Researcher: The starting design is an antibody Fv against an animal acylphosphatase.

Target: MSLLDKLVRIAVSIIIIDLQYTRLTALEHSLAGWVMNTSHKTVVGQLQGKKASVRLMKKWLKETGSPKSRIDRCKFSNEKTISSLEFSTFTIRK

Starting design: VH: EVQLLESGGDLIQPGGSLRLSCAASGVTFDYGLMSWVRQAPGKGLEWVSIINSGGQTNYADSVKGRFTISRDNSKNTLYLQMHSLRAEDTAVYYCARFRPSLFMDVWGKGTTVTVSS VL: DIVMTQSPSFLSASVGDRVTITCRASQGIGTVLAWYQQKPGKAPKLLIQAASKLQSGVPSRFSGSGSGTEFTLTISSLQPEDFATYYCQQLRDLRGTFGQGTKVEIK

Co-folded model of the target and the binder:
């Protein structure tokens, strides 16, 4: 069994990012979860999926971002192996 | 440099089946969305199907249940298996890649499918 | 599905003219919209992504604007190589529907 085949859950906190392109990138990698704006001009959310897909999304969030976003700080926390996905798709929350 | 090359287009009778292939060269398929788009003679572009890096698929309503998109990342190849072909499926079929822009930045040259009695 | 409607379907113009093509989405798509150019017998070419970002190598006379449901592609001074068909595409839900196209012809 490859570590890349395990399902993981991870929380994210990002200073500024475009939510629509974040959702599209998550869907590109078959991730479930959600993102939302906070009252403090940051974005928080949760990513769930195969460890390999989460790794690709983390790379995108740190290095590429959306076409019009600026990423000064991106924090990941609470990474955990899970037995099944808790969300059916990836959404933008209000 | 990434190049996409479609093959498998043919003249076929209604009700027939055909499998299109799209070979990539210059880079691996991994980590991205791939799609089939078709264009009937003298008509506009019509999205057909999409597959993400995890193998999740989506289809235009006009082909759902008849066409199957798949990918083999070890061969850098995208497929479109077509069944129950109809005259309105006559078109040039393009494969396209979405990376890095999340829009179709690399297109193949197309392969022609003609469905005619 | 999100229906993309382009206008006009055909446009006749002279070299040097300013050309504007409009694309309307049946639902809000934010800025998740691209513009493509297609010449006869060739595959489409991506011009603009994210409603307004020019692809590398695309001349600066091309520009895009809009968000939500209304989008425009503008060619500030039409050149002979710009006579082609132009398509918009949305990708909001990974069901990348296209507009019906706008053919730009020489007057």
């Amino acid at each position: 069994m490859s570590l890349l085949d395990k399902l993981v859950r991870i929380a994210v906190s990002i200073i500024i990012i475009d939510l629509q392109y974040t959702r599209l990138t998550a869907l590109e990698h078959s991730l479930a979860g959600w993102v939302m704006n906070t009252s403090h001009k940051t974005v928080v959310g949760q990513l769930q999926g195969k460890k390999a897909s989460v790794r690709l999304m983390k790379k995108w969030l740190k290095e590429t971002g959306s076409p019009k976003s600026r990423i000064d700080r991106c924090k990941f926390s609470n990474e955990k192996t899970i037995s099944s996905l808790e969300f059916s798709t990836f959404t933008i929350r209000k | 440099e990434v190049q996409l090359l479609e093959s498998g287009g043919d003249l076929i009778q209604p009700g027939g089946s055909l499998r299109l292939s799209c070979a990539a060269s210059g880079v691996t398929f991994d980590y991205g969305l791939m799609s089939w788009v078709r264009q009937a003679p003298g008509k506009g572009l019509e999205w057909v199907s999409i597959i993400n890096s995890g193998g999740q698929t989506n289809y235009a309503d006009s082909v759902k249940g008849r066409f199957t998109i798949s990918r083999d990342n070890s061969k850098n190849t995208l497929y479109l298996q077509m069944h129950s072909l109809r005259a309105e499926d006559t078109a040039v079929y393009y494969c396209a890649r979405f990376r890095p822009s999340l829009f179709m930045d690399v297109w193949g040259k197309g392969t022609t499918v003609t469905v005619s009695s | 599905d999100i229906v993309m409607t382009q206008s006009p379907s055909f446009l006749s113009a002279s070299v040097g003219d300013r050309v504007t093509i409009t694309c309307r989405a049946s639902q809000g798509i934010g800025t998740v919209l691209a513009w493509y150019q297609q010449k006869p017998g060739k595959a489409p070419k991506l011009l603009i992504q994210a409603a307004s970002k020019l692809q590398s190598g695309v001349p600066s006379r091309f520009s895009g604007s809009g968000s939500g449901t209304e989008f425009t592609l503008t060619i500030s001074s039409l050149q002979p190589e710009d006579f082609a068909t132009y398509y918009c595409q949305q990708l909001r839900d990974l069901r990348g529907t296209f507009g019906q196209g706008t053919k730009v012809e020489i007057k």

How does it sit?

Modeller: All structures and binding changes here are computed predictions, not measurements. H: and L: mark the binder's heavy and light chains, each numbered sequentially; target residues have no prefix.

The Fv mainly grips one helix. H:Leu102, H:Phe103, L:Val32 and L:Ala50 surround Tyr21, while H:Arg99 forms a salt bridge with Glu28 and L:Asp93 with Arg23. CDR-H2 hydrogen-bonds to the helix's end and Ser30 just beyond. Each mutant is built on and compared with the best design so far, the template.

Researcher: H:Ser53 hydrogen-bonds to Glu28's backbone, and L:Leu94 rests on Leu27. Tighter or looser with alanine and isoleucine in their respective places?

Modeller: Far looser, as predicted, with no reliable pose. Losing the hydroxyl or moving the leucine's branch point could each be responsible.

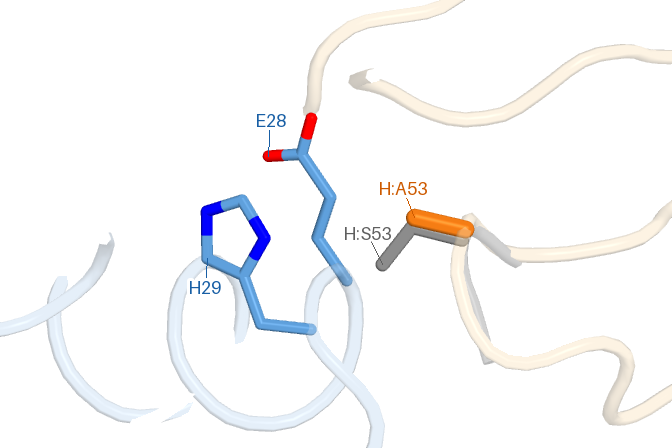
Alanine in place of H:Ser53, overlaid on the earlier pose near Glu28 and His29, with the old side chain gray, the new orange and target residues blue. Only one of the repeated predictions is pictured each time, with dashes for its possible hydrogen bonds; the discussion ignores those that don't recur across predictions.

Researcher: H:Asn52 hydrogen-bonds to Leu27's backbone and Ser30; L:Arg92 grazes Arg23. What follows from histidine and tyrosine in their places?

Modeller: Decline, predicted to be steep. No convincing complex forms, perhaps because one or both rings are too bulky.

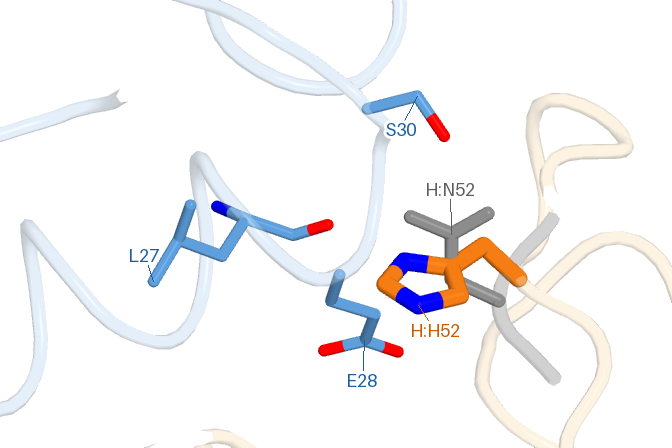
Histidine in place of H:Asn52, with Leu27, Glu28 and Ser30.

Researcher: Does binding improve with isoleucine in place of H:Phe103, against Tyr21, and asparagine in place of L:Leu94, against Leu27?

Modeller: No, predicted binding is much worse, and the placement uncertain. Both swaps plausibly weaken hydrophobic packing.

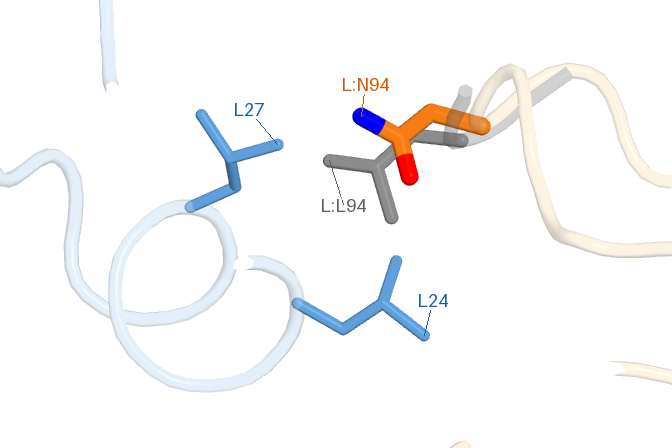
Asparagine in place of L:Leu94, overlaid on the earlier pose near Leu24 and Leu27.

Researcher: L:Thr31's backbone hydrogen-bonds to Tyr21. How does proline in its place compare with the template?

Modeller: It falls far short in predicted affinity, without a dependable pose. Proline lacks an amide hydrogen and restricts the backbone, which may disrupt that bond.

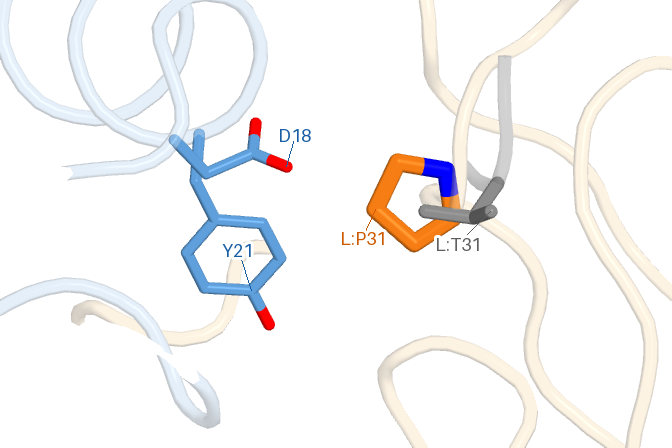
Proline in place of L:Thr31, with Asp18 and Tyr21.

Researcher: How is recognition affected by serine in place of L:Ala50, which lies against Tyr21?

Modeller: Modelled recognition suffers badly, and no clear pose emerges. A hydroxyl probably fits poorly into this close nonpolar contact.

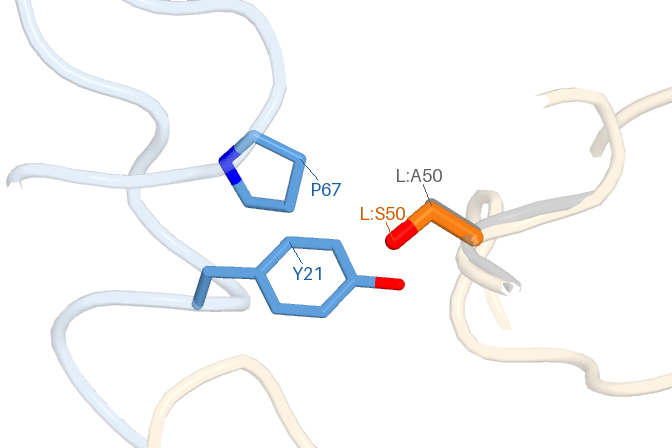
Serine in place of L:Ala50, overlaid on the earlier pose near Tyr21 and Pro67.

Researcher: H:Tyr31 touches the target's Leu56, and H:Phe103 touches Tyr21. Tighter or looser with serine and tyrosine, respectively?

Modeller: Much looser in the prediction, with no trustworthy arrangement. Removing the ring from Leu56 may be costly, but this mutant cannot separate the swaps.

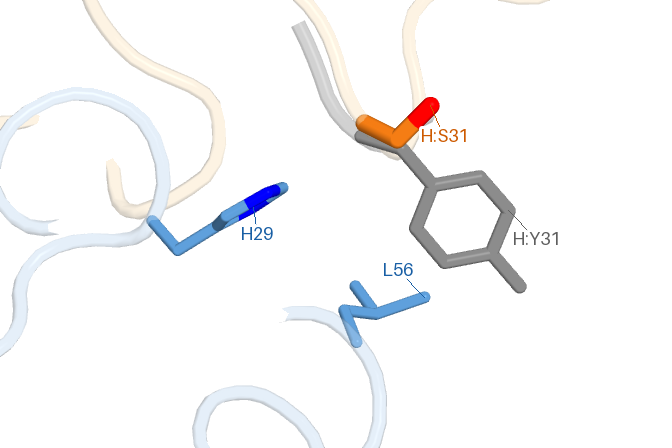
Serine in place of H:Tyr31, with His29 and Leu56.

Researcher: What is the verdict on threonine in place of H:Gly55, which brushes Ser30, plus serine in place of L:Thr31, backbone-bonded to Tyr21?

Modeller: Predicted improvement, so both enter the template. H:Thr55 still only brushes Ser30, L:Ser31 keeps the bond, and H:Gly54 loses its backbone bond to Ser30. These contacts don't explain the gain.

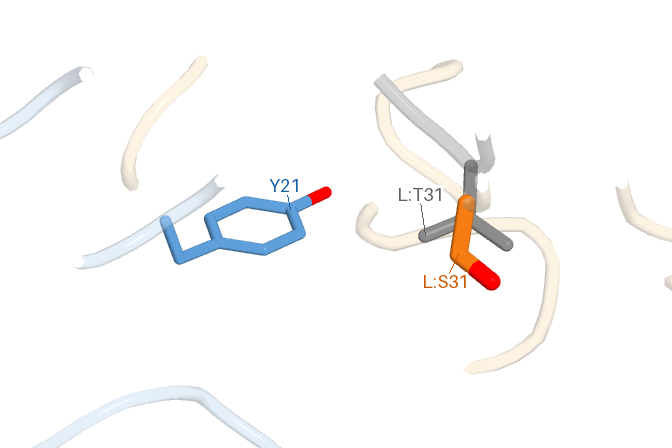
Serine in place of L:Thr31, with Tyr21.

Researcher: Does it help to put serine in place of H:Gly54, now just grazing Ser30, and valine in place of L:Ser31, bonded to Tyr21?

Modeller: No, computed binding is far worse, leaving the pose unresolved. The heavy-chain turn may need glycine's flexibility, or the light-chain site a hydroxyl.

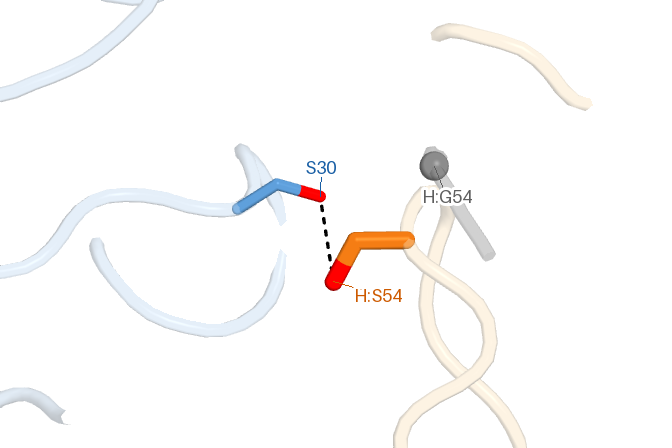
Serine in place of H:Gly54, with Ser30.

Researcher: H:Gln56 now scarcely reaches Leu27. How does leucine in its place compare?

Modeller: It outperforms the template in predicted affinity and is carried forward. Leucine also scarcely reaches Leu27, but H:Ser53 and H:Gly54 gain hydrogen bonds to Ser30. Better seating of that loop may outweigh losing L:Asp93's salt bridge and bringing L:Arg92 near the like-charged Arg23.

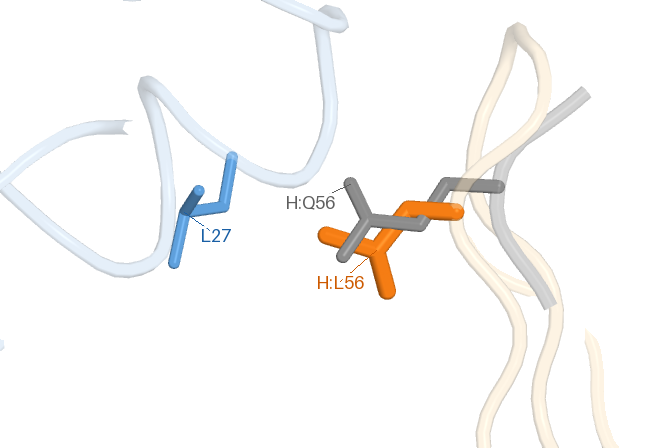
Leucine in place of H:Gln56, with Leu27.

Researcher: H:Leu33 and H:Ser53 both hydrogen-bond to Glu28, the serine also to Ser30. What happens to recognition with phenylalanine and threonine in their places?

Modeller: Predicted recognition is essentially unchanged, so the template stays. Phenylalanine lies against Leu27 and Glu28, and threonine keeps the hydroxyl's bonds, but both positions lose bonds from their own backbones to Glu28. Added packing may offset that loss.

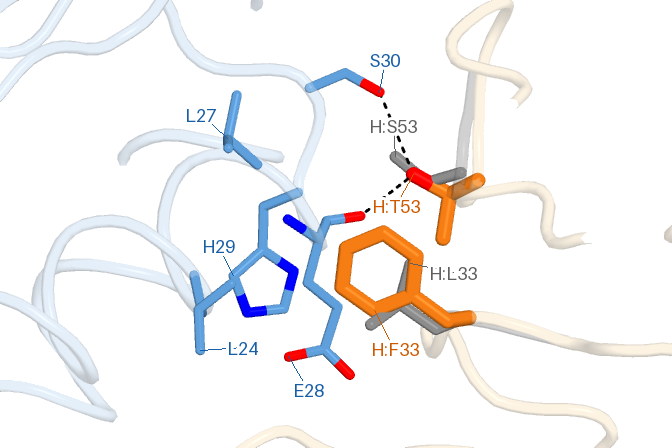
Threonine in place of H:Ser53 and phenylalanine in place of H:Leu33, with Leu27, Glu28 and Ser30.

Researcher: Tighter or looser with tyrosine in place of H:Asn52, bonded to Leu27 and Ser30, and valine in place of H:Phe103, against Tyr21?

Modeller: Far looser, by prediction, with no credible pose. Tyrosine may crowd the helix's end, while valine may leave Tyr21 poorly covered.

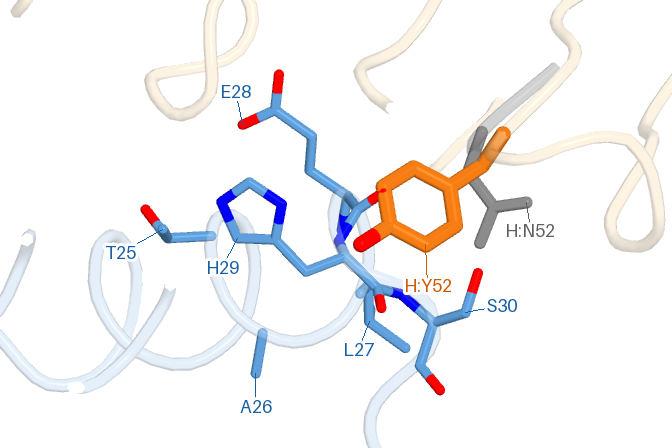
Tyrosine in place of H:Asn52, overlaid on the earlier pose near Leu27, Glu28 and Ser30.

Researcher: L:Lys53 has no consistent target contact. What is the consequence of valine in its place?

Modeller: Essentially none for predicted binding, and it isn't kept. Valine meets Lys68, and L:Arg92 no longer sits close to Arg23, but apparently neither matters much.

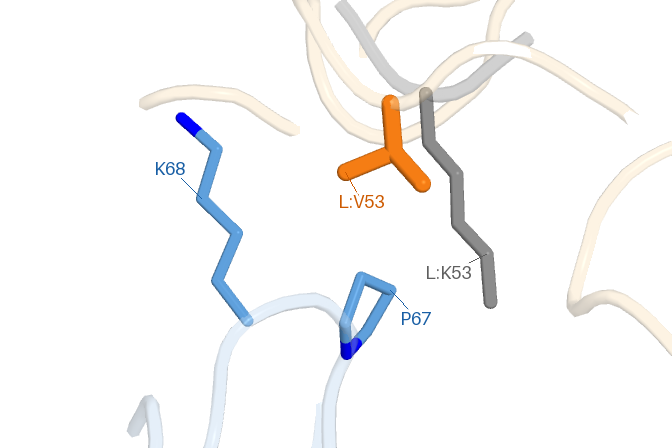
Valine in place of L:Lys53, with Pro67 and Lys68.

Researcher: Does leucine in place of H:Gly54, whose backbone bonds to Ser30, improve binding?

Modeller: No, predicted binding worsens. Leucine leans on Ser30 but loses the hydrogen bond, probably a poor trade beside a small polar residue.

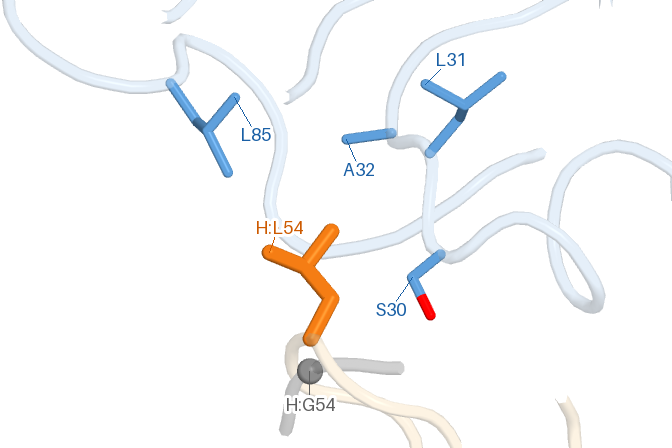
Leucine in place of H:Gly54 near Ser30, Leu31, Ala32 and Leu85, with the old binder overlaid on the new pose.

Researcher: H:Asp105 makes no lasting contact, and L:Ser31 bonds to Tyr21. How does a mutant with asparagine and threonine in their places compare?

Modeller: It beats the template in predicted affinity and replaces it. The pose shifts: L:Thr31 packs against and hydrogen-bonds to Asp18, and H:Pro100 gains packing and a backbone bond with Tyr21, while H:Asn52 releases Glu28 and Ser30. The restored methyl group, the removed charge or both may favor this seating.

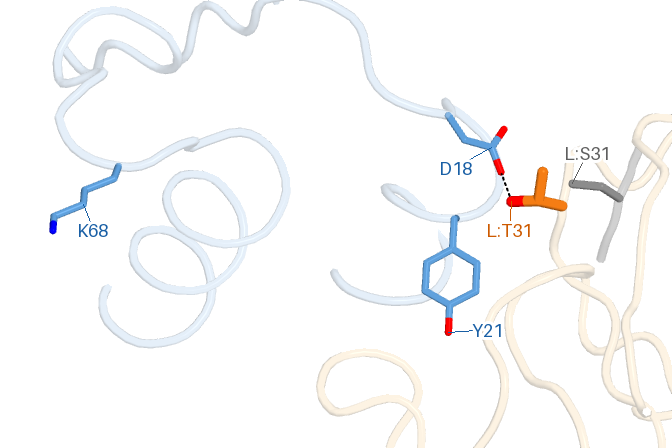
Threonine in place of L:Ser31, with Asp18, Tyr21 and Lys68.

Researcher: How does recognition respond to serine in place of both L:Thr31, on Asp18, and L:Asp93, again paired with Arg23?

Modeller: It suffers in the prediction. L:Ser31 retains the hydrogen bonds to Asp18 but loses the packing, and L:Ser93 gives up the salt bridge. Either loss could matter.

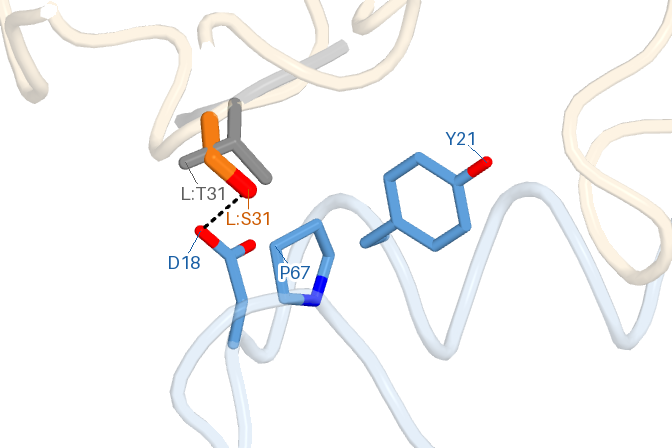
Serine in place of L:Thr31, with Asp18, Tyr21 and Pro67.

Researcher: Tighter or looser with just tyrosine in place of H:Phe103, against Tyr21?

Modeller: Neither, really, as modelled, so phenylalanine stays. Tyrosine preserves that contact and reaches Thr64. This casts suspicion on losing H:Tyr31 in the earlier paired swap, though the template has since changed.

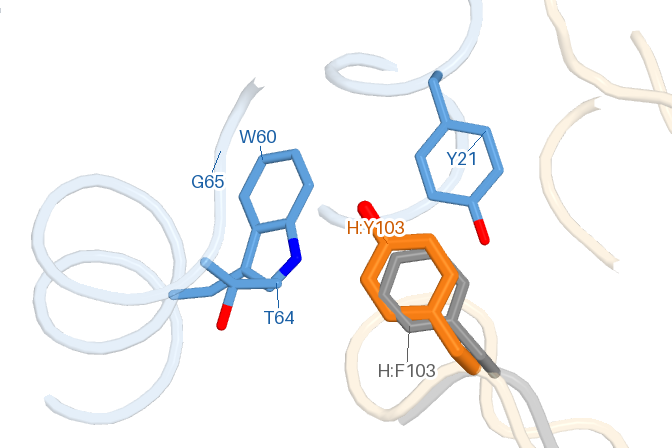
Tyrosine in place of H:Phe103, with Tyr21, Trp60 and Thr64.

Researcher: H:Arg99 pairs with Glu28, and L:Val32 nestles among Gln20, Tyr21 and Leu24. A verdict on asparagine and leucine in their places?

Modeller: Decline, a large predicted one, with no settled pose. Asparagine cannot form the salt bridge, and leucine may overfill valine's niche.

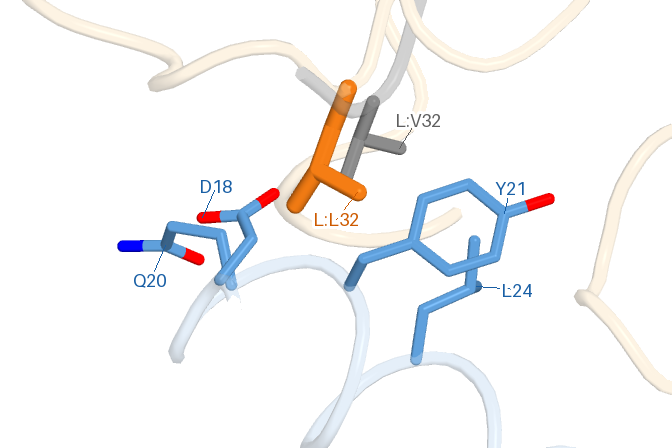
Leucine in place of L:Val32, overlaid on the earlier pose near Gln20, Tyr21 and Leu24.

Researcher: H:Pro100 contacts Tyr21, Leu24 and Glu28. Does asparagine in its place improve binding?

Modeller: No, binding is expected to be far worse. The pose moves, asparagine finds no stable partner, and H:Arg99's salt bridge disappears. Proline probably both supplies packing and shapes CDR-H3.

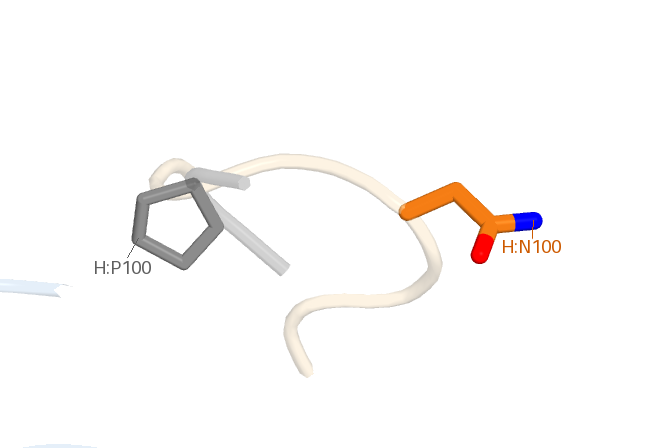
Asparagine in place of H:Pro100, with the old binder overlaid on the new pose.

Researcher: Which design is best overall?

Modeller: This one: VH: EVQLLESGGDLIQPGGSLRLSCAASGVTFDYGLMSWVRQAPGKGLEWVSIINSGTLTNYADSVKGRFTISRDNSKNTLYLQMHSLRAEDTAVYYCARFRPSLFMNVWGKGTTVTVSS VL: DIVMTQSPSFLSASVGDRVTITCRASQGIGTVLAWYQQKPGKAPKLLIQAASKLQSGVPSRFSGSGSGTEFTLTISSLQPEDFATYYCQQLRDLRGTFGQGTKVEIK

It carries threonine in place of H:Gly55, leucine in place of H:Gln56 and asparagine in place of H:Asp105, with L:Thr31 restored. Predicted binding is far better than at the start, with moderate confidence in the interface. None of the three new residues is a main contact, so any benefit from them is probably indirect.

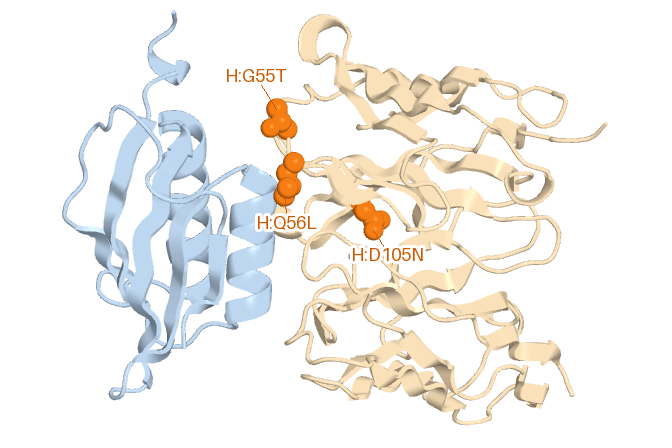
The final complex, with the target pale blue, the binder pale orange and side chains that differ from the start as orange spheres.

Researcher: What does this target want from a binder?

Modeller: The predictions favor closely fitted nonpolar side chains along Tyr21, Leu24 and Leu27: rigid H:Pro100, small L:Ala50, and phenylalanine or tyrosine at H:103. L:Val32 and L:Leu94 seem to belong here too, as does H:Tyr31 against the target's Leu56, though their evidence comes from paired swaps.

Around that patch, they favor complementary polar groups, again judging from paired swaps: H:Arg99 for Glu28, L:Asp93 for Arg23, threonine or serine at L:31, and compact hydrogen-bonding residues at H:52 and H:53 for the backbone at the helix's end.

The clearest things they disfavor are proline at L:31, serine at L:50, bulk in place of H:Gly54 and giving up H:Pro100.